Side-chain preferences of a minibinder against a dienelactone hydrolase family protein

A cysteine, lying among methionines and close to a histidine and a phenylalanine, marked the site examined on this dienelactone hydrolase family protein from Chloroflexota. The binder, 63 residues long, approached it with two helices. All structures were computed, and the effect of each edit was inferred from those predictions rather than measured.

Target sequence: MMQTREISTSELKGGGFLALPDRGGPHPGVVVIHEVHGLNEDIRKISRRFADAGYAALAVDMFTGRNRAICMTRYMAGMLMGSVNRYGIDDLKAALTFLAKNPAIDAQRLGAIGFCMGGGFAVAWACTDSRLKVIAPFYSSNPRPLDVVKRLCPVVGSYPEDDFTARAGRVLDEALTRHGIEHDIKIYPGTRHGFSNDLPTYDSVAAEDAWRRVTRFFERTIGR

Starting binder sequence: MFDDIDDDDILFFFYTFESFYGPRFSLSRFLRLFRRIFGGRFSPSEERRLRRRLRRLYRRLRR

Co-folded model of the target and the binder:
Amino acid sequence: MMQTREISTSELKGGGFLALPDRGGPHPGVVVIHEVHGLNEDIRKISRRFADAGYAALAVDMFTGRNRAICMTRYMAGMLMGSVNRYGIDDLKAALTFLAKNPAIDAQRLGAIGFCMGGGFAVAWACTDSRLKVIAPFYSSNPRPLDVVKRLCPVVGSYPEDDFTARAGRVLDEALTRHGIEHDIKIYPGTRHGFSNDLPTYDSVAAEDAWRRVTRFFERTIGR
Amino acid sequence: MFDDIDDDDILFFFYTFESFYGPRFSLSRFLRLFRRIFGGRFSPSEERRLRRRLRRLYRRLRR
């Protein structure tokens, strides 16, 4: 049985949710970056799903201990500016350090997955943190200037066709190809923003396909 | 400043901000928060242009 634990703010700024595989190890680790709704049950379920697949998963809480309105505005300002040093990235770097210090986790096999706002964080963060060996952005924007993505690790990205991020997905795909970076970017026909999250736009066929692509890609990059 | 930002990124911002505030979302609230963050970087003309652009994009989003 997997082990789950709430991480207190005394252990990690903002706290979080940690799901560990039951046995074996050391395991590859994944930081799970939530969307605008924060660290909710959907994100905890995703984290447990990674643990069932053999990954230690840490879902960070980007809101705890902060004024939510001010904090959200600062996150979104960084997204609009396209910054790879945006507010929040230092917290993610600290979360990865926290994860890497756990003896049950292999510090050389670390990745990130992020949704919406969190997807943008995953891309921007990975441009400045070589400890990340793979990322999985969902329905996200890109940093500016786009050429900074030449610094990325391998990427498995998932984007909805009927959404304002569809072009961002196509542009990222082209840039990663141009820079010779291993990637798998898919635009899902007939889907909308949030198709893999617990939202009215959830699409089970696309969500399950994206999960299979992510796990196959992670197995090849940071898995056993 | 905002003239360089892609419409898709503004729509993304709209989506996330609207999701966060729900029925209390407004252009005025958006602009007040941005002014607070950017410390008066908006001229009156920039704010008028931004307001018009956001209204246009908001109408497109809600169709």
């Amino acid at each position: 049985m997997m082990q789950t634990r709430e991480i207190s703010t005394s252990e990690l700024k903002g706290g979080g949710f940690l799901a560990l595989p039951d046995r074996g190890g050391p395991h590859p680790g994944v930081v799970v970056i939530h969307e605008v709704h924060g660290l909710n049950e959907d994100i905890r379920k995703i984290s447990r799903r990674f643990a069932d697949a053999g990954y230690a998963a840490l879902a960070v809480d980007m809101f705890t201990g902060r004024n939510r309105a001010i904090c959200m505005t600062r996150y979104m300002a960084g997204m609009l500016m396209g910054s790879v040093n945006r507010y929040g990235i230092d917290d993610l770097k600290a979360a990865l350090t926290f994860l890497a210090k756990n003896p049950a986790i292999d510090a050389q096999r670390l990745g990130a997955i992020g949704f919406c706002m969190g997807g943008g964080f995953a891309v921007a963060w990975a441009c400045t943190d070589s400890r990340l060996k793979v990322i999985a952005p969902f329905y996200s924007s890109n940093p500016r200037p786009l050429d900074v993505v030449k610094r990325l690790c391998p990427v498995v990205g998932s984007y909805p066709e009927d959404d304002f991020t569809a072009r961002a997905g196509r542009v990222l795909d082209e840039a990663l190809t141009r820079h010779g970076i291993e990637h798998d970017i898919k635009i899902y026909p007939g889907t909308r923003h949030g198709f893999s999250n617990d939202l009215p736009t959830y699409d089970s066929v696309a969500a399950e396909d994206a999960w299979r692509r992510v796990t196959r890609f992670f197995e090849r990059t940071i898995g056993r | 400043m905002f003239d360089d930002i892609d419409d898709d990124d503004i729509l993304f911002f709209f989506y996330t901000f609207e999701s966060f505030y729900g029925p209390r979302f407004s252009l005025s609230r958006f602009l007040r928060l941005f002014r607070r963050i950017f410390g008066g970087r908006f001229s009156p003309s920039e704010e008028r242009r931004l307001r018009r652009r956001l209204r246009r994009l908001y109408r497109r989003l809600r169709r």

Each trial was made on the running best, initially the starting design. Edited residues always belong to the binder, and the partners they contact belong to the target.

1. Phe12 to Gln, Thr16 to Val and Phe17 to Asp, all in the first helix, gave a variant predicted to bind far less strongly than the running best. Phe12 had lain against Met79, Cys116, Phe164, Thr165 and His193, and Thr16 against Val36 and Met76, while Phe17 grazed Met72 and Thr73. The variant could not be placed reliably, but exchanging two rings for polar groups plausibly suited this largely nonpolar surface poorly.

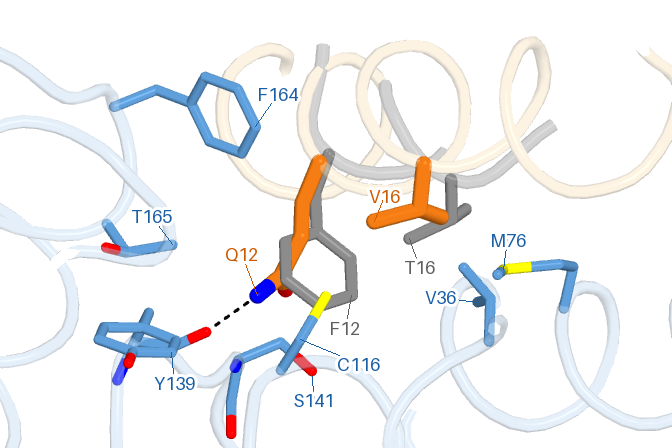
Phe12 to Gln and Thr16 to Val near the target's Val36, Met76, Cys116 and Phe164, with old side chains gray, new ones orange and target residues blue. In every panel, a dashed line is a polar contact in that particular model; the description keeps to bonds found in a majority of the models.

2. Carrying Asp8 to Ile, Ile10 to Leu and Phe13 to Leu in the first helix, the binder was expected to bind worse. Ile8 still touched Arg167 but gave up the aspartate's salt bridge to it and its contact with Phe164. Leu13 kept Met76 and Leu80 but lost Met79, and position 10 still only brushed Leu80. The lost charge pair was one likely cost.

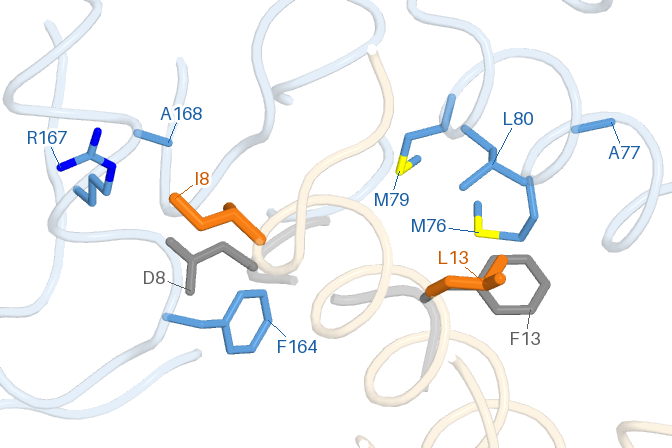
Phe13 to Leu and Asp8 to Ile beside the target's Met76, Met79, Leu80 and Arg167.

3. With Asp8 to Ser, Phe17 to Asp and the second-helix edit Leu33 to Thr, the modelled hold on the target was much looser. No dependable arrangement emerged. Serine could not replace the charge facing Arg167, and Leu33 had rested on Thr73. Asp17 had now appeared in two large setbacks, though never alone.

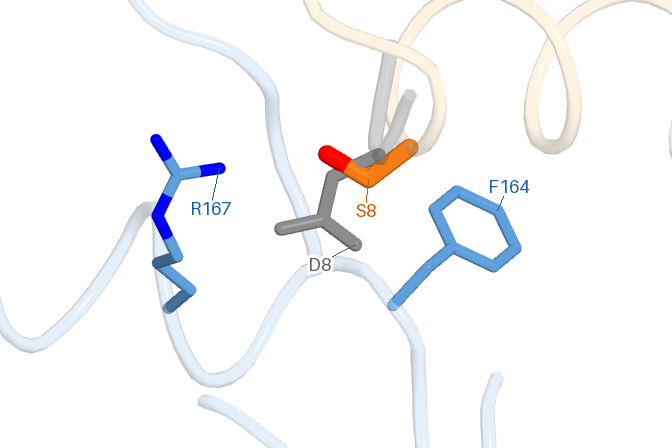
Asp8 to Ser beside the target's Phe164 and Arg167.

4. The variant combining Thr16 to Trp, Phe17 to Arg and Ile37 to Tyr was predicted to bind less strongly. Trp16 retained Val36 and Met76 and added Met72, Tyr75, Met79 and Met117, whereas Arg17 merely skimmed Met76. In the second helix, Tyr37 exchanged Thr73 and Ala77 for Ile70 and Arg74. The binder's Phe34 also left Leu80, suggesting that the added bulk disturbed the fit elsewhere.

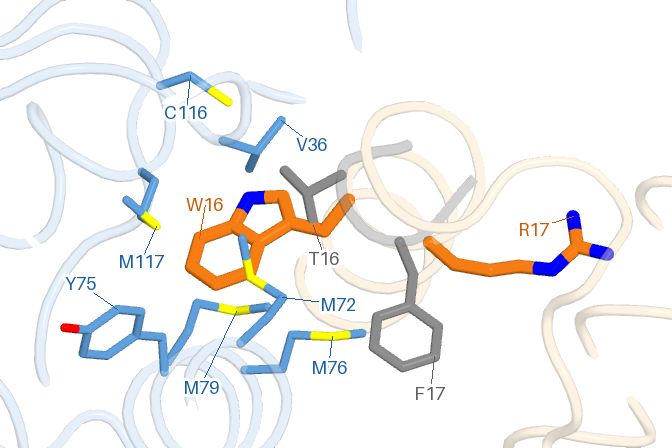
Thr16 to Trp and Phe17 to Arg among the target's Met72, Tyr75, Met76 and Met117.

5. Carrying Ile5 to Leu, Phe12 to Leu and Phe20 to Leu, the binder bound worse in the prediction. Position 5, in the opening loop, stayed on Leu80. Leu12 gained Ser141 but lost Cys116 and His193, and Leu20, further along the first helix, kept Met72 but lost Arg68 and Ala69. Leucine apparently preserved the hydrophobicity of the rings without their reach.

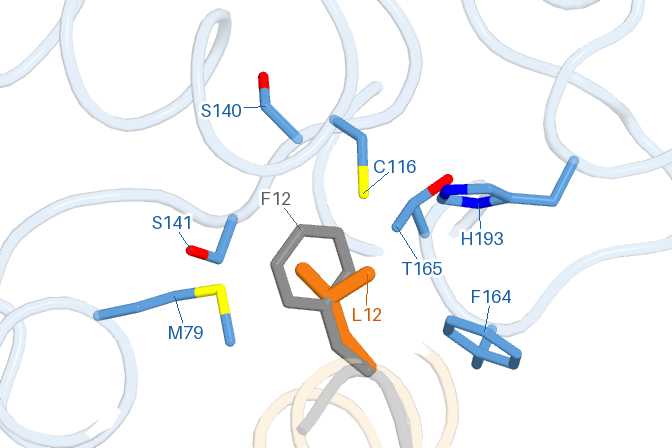
Phe12 to Leu near the target's Met79, Cys116, Phe164 and His193.

6. After Tyr15 to Ile in the first helix, with Arg36 to Ser and Phe38 to Leu in the second, the computed hold was looser. Tyr15 had spanned Cys116, Phe164 and His193; Ile15 reached only Phe164. Leu38 added Leu80 to its existing partner Met81, and position 36 had no lasting contact in either form. The shorter side chain at 15 may have mattered, as may the loss of a salt bridge from the binder's Asp6 to Arg167.

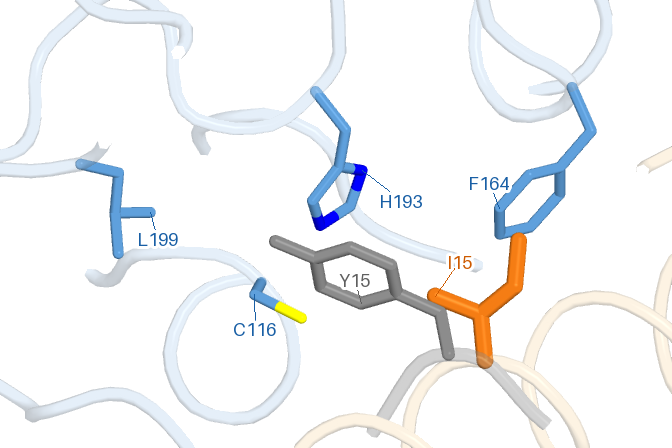
Tyr15 to Ile beside the target's Cys116, Phe164 and His193.

7. The Ile37 to Leu variant seemed, by prediction, to bind about as strongly as the running best. Leucine kept Thr73 and released Ala77, while the binder's Phe2 replaced Phe38 against Met81. This second-helix position evidently tolerated either isomer, and the starting design was retained.

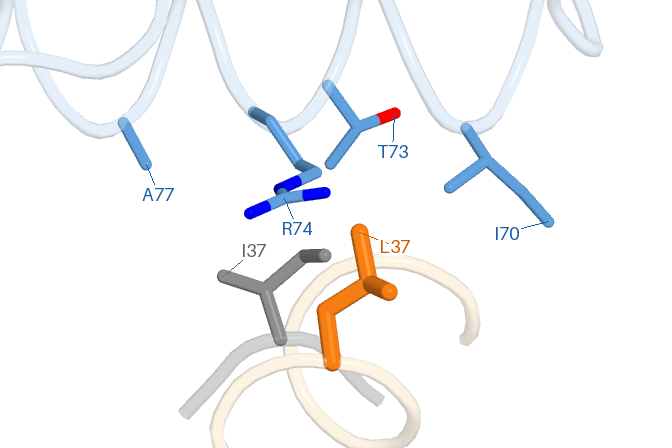
Ile37 to Leu near the target's Thr73 and Ala77.

8. Carrying Leu11 to Thr, Tyr15 to His and Thr16 to Met in the first helix, the binder was predicted to bind better. Thr11 remained on Phe164. His15 lost Cys116 but stayed against Phe164 and His193, forming a hydrogen bond to the latter. The flexible Met16 added Met72, Met79 and Met117 to Val36 and Met76. Either the polar pairing or the wider packing could have helped, and all three edits were carried forward.

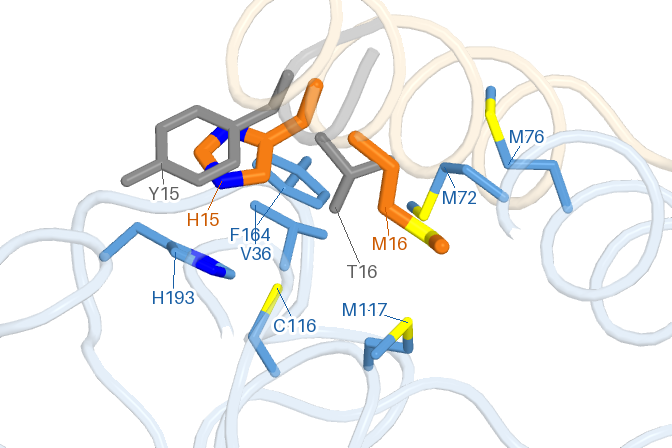
Thr16 to Met and Tyr15 to His near the target's Met72, Met76, Met117 and His193.

9. With Phe13 to His, Phe17 to Asn and Phe20 to Trp, the modelled hold was far looser than that of the new running best. These first-helix rings had covered Met76 and Leu80 (Phe13), Met76 (Phe17), and Val36, Phe63, Arg68 and Met72 (Phe20). The variant's position was too uncertain to interpret, although polar groups over Met76 or crowding at position 20 were possible causes.

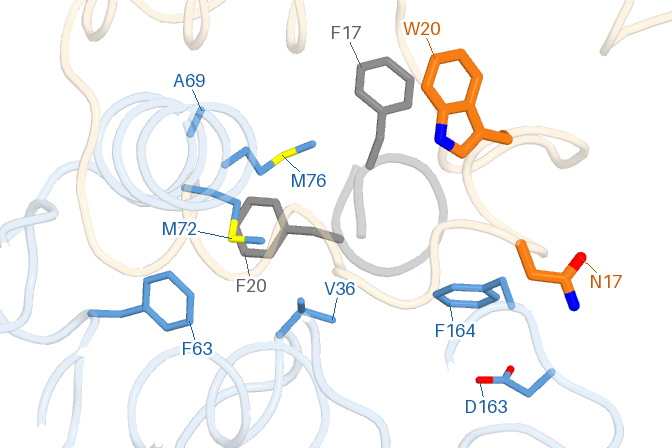
Phe20 to Trp and Phe17 to Asn, overlaid on the earlier design's pose, near the target's Val36, Phe63, Met72 and Met76.

10. The variant with Asp8 to His, His15 to Pro and Phe34 to Pro was expected to bind much less strongly. It found no trustworthy placement. The edits removed the side chains that paired with Arg167, bonded to His193 and leaned on Thr73 and Ala77, respectively. They also put proline, which lacks a backbone amide hydrogen, into both helices and probably disrupted them.

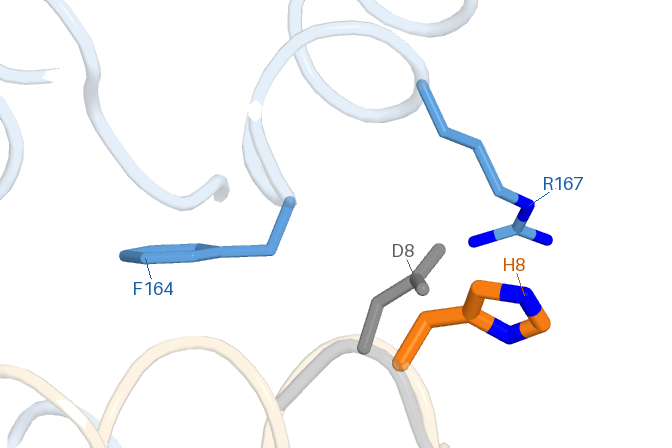
Asp8 to His beside the target's Phe164 and Arg167.

11. Carrying Ser43 to Asn, the binder was computed to bind like the running best. Neither residue at this loop position engaged the target persistently, consistent with an indifferent exchange of small polar groups. The edit was not kept.

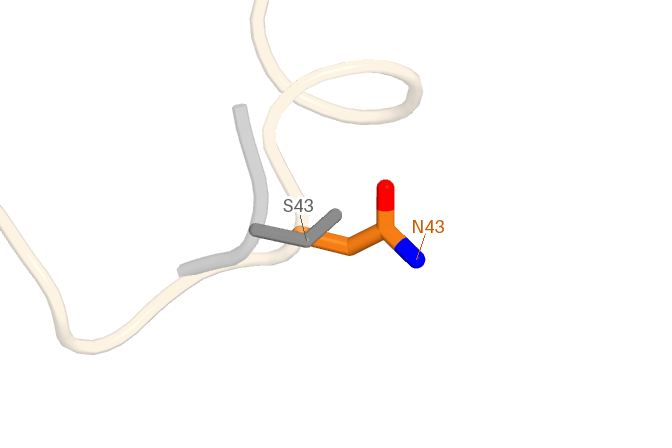
Ser43 to Asn, with no target residue near enough to be drawn.

12. After Arg36 to Glu, the predicted hold was neither firmer nor looser. The second-helix arginine had no stable partner, and glutamate only brushed Thr73. Elsewhere, the binder's Phe17 gained Met72 and Thr73 while His15 lost His193, changes that may have offset each other. Arg36 was retained.

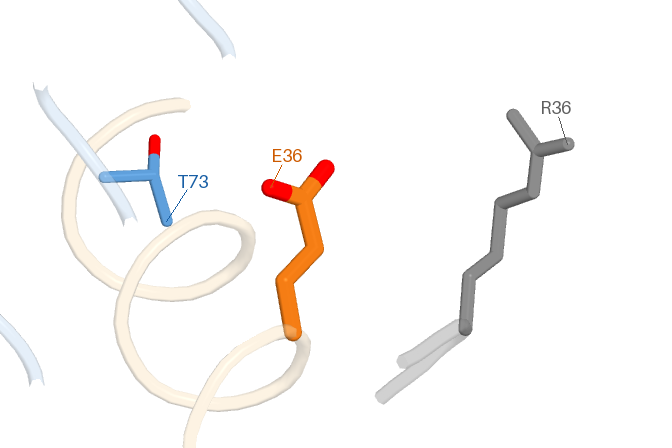
Arg36 to Glu near the target's Thr73, with the old binder overlaid on the new pose.

13. The variant combining Phe13 to Val, Met16 to Asn and Phe30 to Leu was predicted to bind more strongly. Val13 kept Met76 and Leu80 and added Met79, while Asn16 retained only Val36 and Met76. In the second helix, Leu30 withdrew from Thr73 and Met76. The binder's Phe12 gained Met117, and Phe17 gained Met72 and Thr73, so smaller neighbours perhaps let these rings settle closer. All three edits entered the running best.

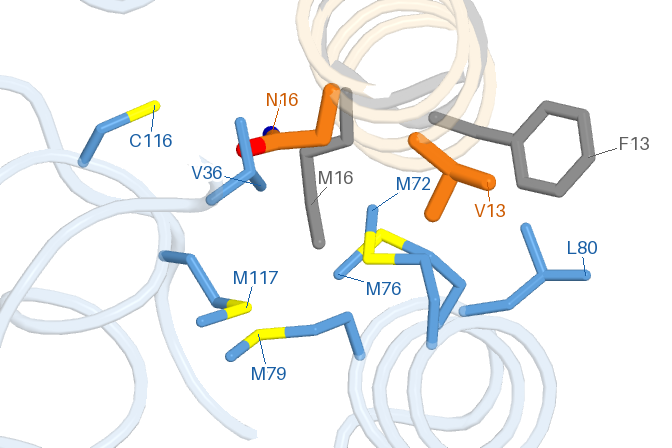
Met16 to Asn and Phe13 to Val near the target's Val36, Met76, Met79 and Leu80.

14. Carrying Arg36 to Glu on this new background, the binder was expected to bind better. Both side chains only grazed Thr73, so direct contact did not explain the gain, although the binder's Asp8, Phe20 and Ile37 added packing on Arg167, Ala69 and Met76, respectively. Glu36 was kept; given trial 12, its benefit appeared to depend on the surrounding sequence.

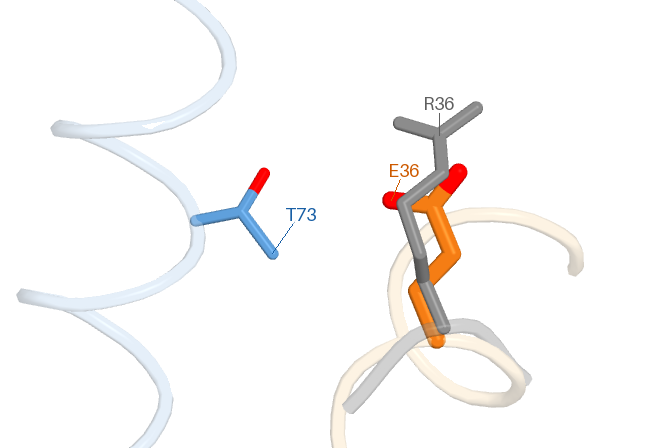
Arg36 to Glu beside the target's Thr73.

15. With Asp9 to Leu, Val13 to Gly and Phe17 to Leu in the first helix, the computed hold was looser. Leu9 lay against Leu80 and Arg144 but surrendered the salt bridge to that arginine, which the binder's Asp6 took up. Gly13 lost Leu80 and scarcely reached Met76, and Leu17 lost Thr73. Thinner packing and glycine's low helix propensity were plausible costs.

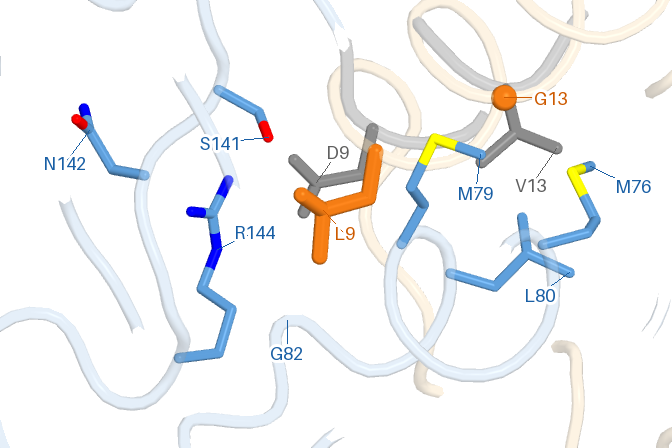
Asp9 to Leu and Val13 to Gly near the target's Met76, Leu80 and Arg144.

16. The variant with Ile5 to Val, Asn16 to Met and Phe17 to Leu was predicted to bind far less strongly. In the loop, Val5 kept only a marginal contact with Leu80. Met16 added Val36 and Met117 to Met76, but Leu17 lost Met72 and Thr73. Since Met16 had been part of the gain in trial 8, the trimmed side chains or the changed background seemed likelier causes than methionine itself.

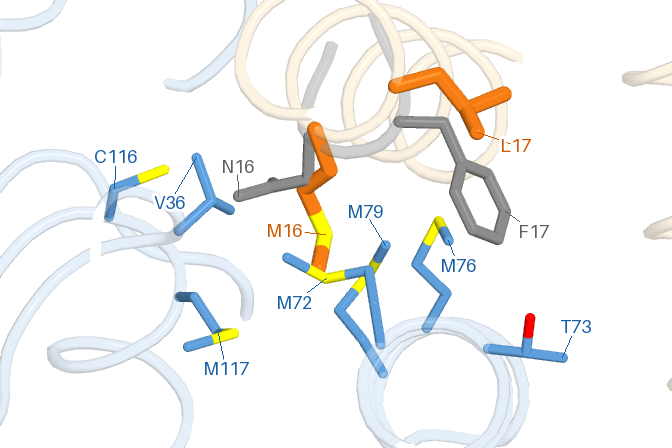
Asn16 to Met and Phe17 to Leu among the target's Val36, Met72, Thr73, Met76 and Met117.

The overall best came from trial 14 and carried Thr11, Val13, His15, Asn16, Leu30 and Glu36. It was predicted to bind far better than the starting design, with a confidently modelled interface.

Final binder sequence: MFDDIDDDDITFVFHNFESFYGPRFSLSRLLRLFREIFGGRFSPSEERRLRRRLRRLYRRLRR

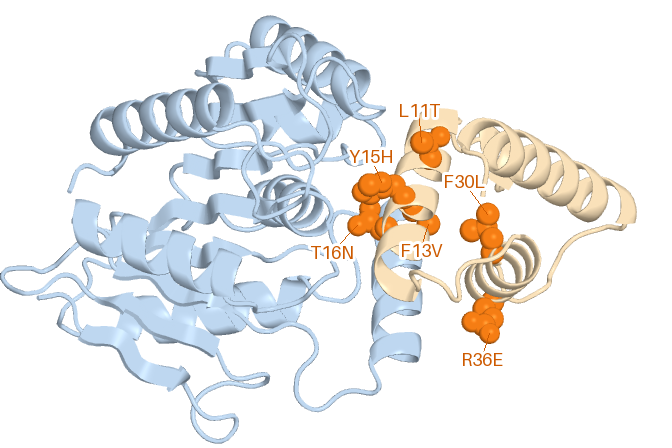
The final complex, with the target pale blue, the binder pale orange and side chains differing from the start as orange spheres.

The predictions favored a first helix bearing three phenylalanines: Phe12 against the target's Cys116, Met117 and Phe164, Phe17 over Met72, Thr73 and Met76, and Phe20 beside Val36 and Phe63. Between them, a compact Val13 and Asn16 sufficed. Polar pairs completed this face, with the binder's Asp8 opposite Arg167, Asp9 opposite Arg144 and His15 bonded to His193. The binder's hydrophobic Ile5, Phe34, Ile37 and Phe38 covered the target's patch around Leu80, while Glu36 helped in only one background. Because most edits came in groups, individual preferences remained inferences. Within that limit, the predictions disfavored replacing the three rings, removing the charge at 8 or 9, adding great bulk at 16, and placing proline or glycine within the helices.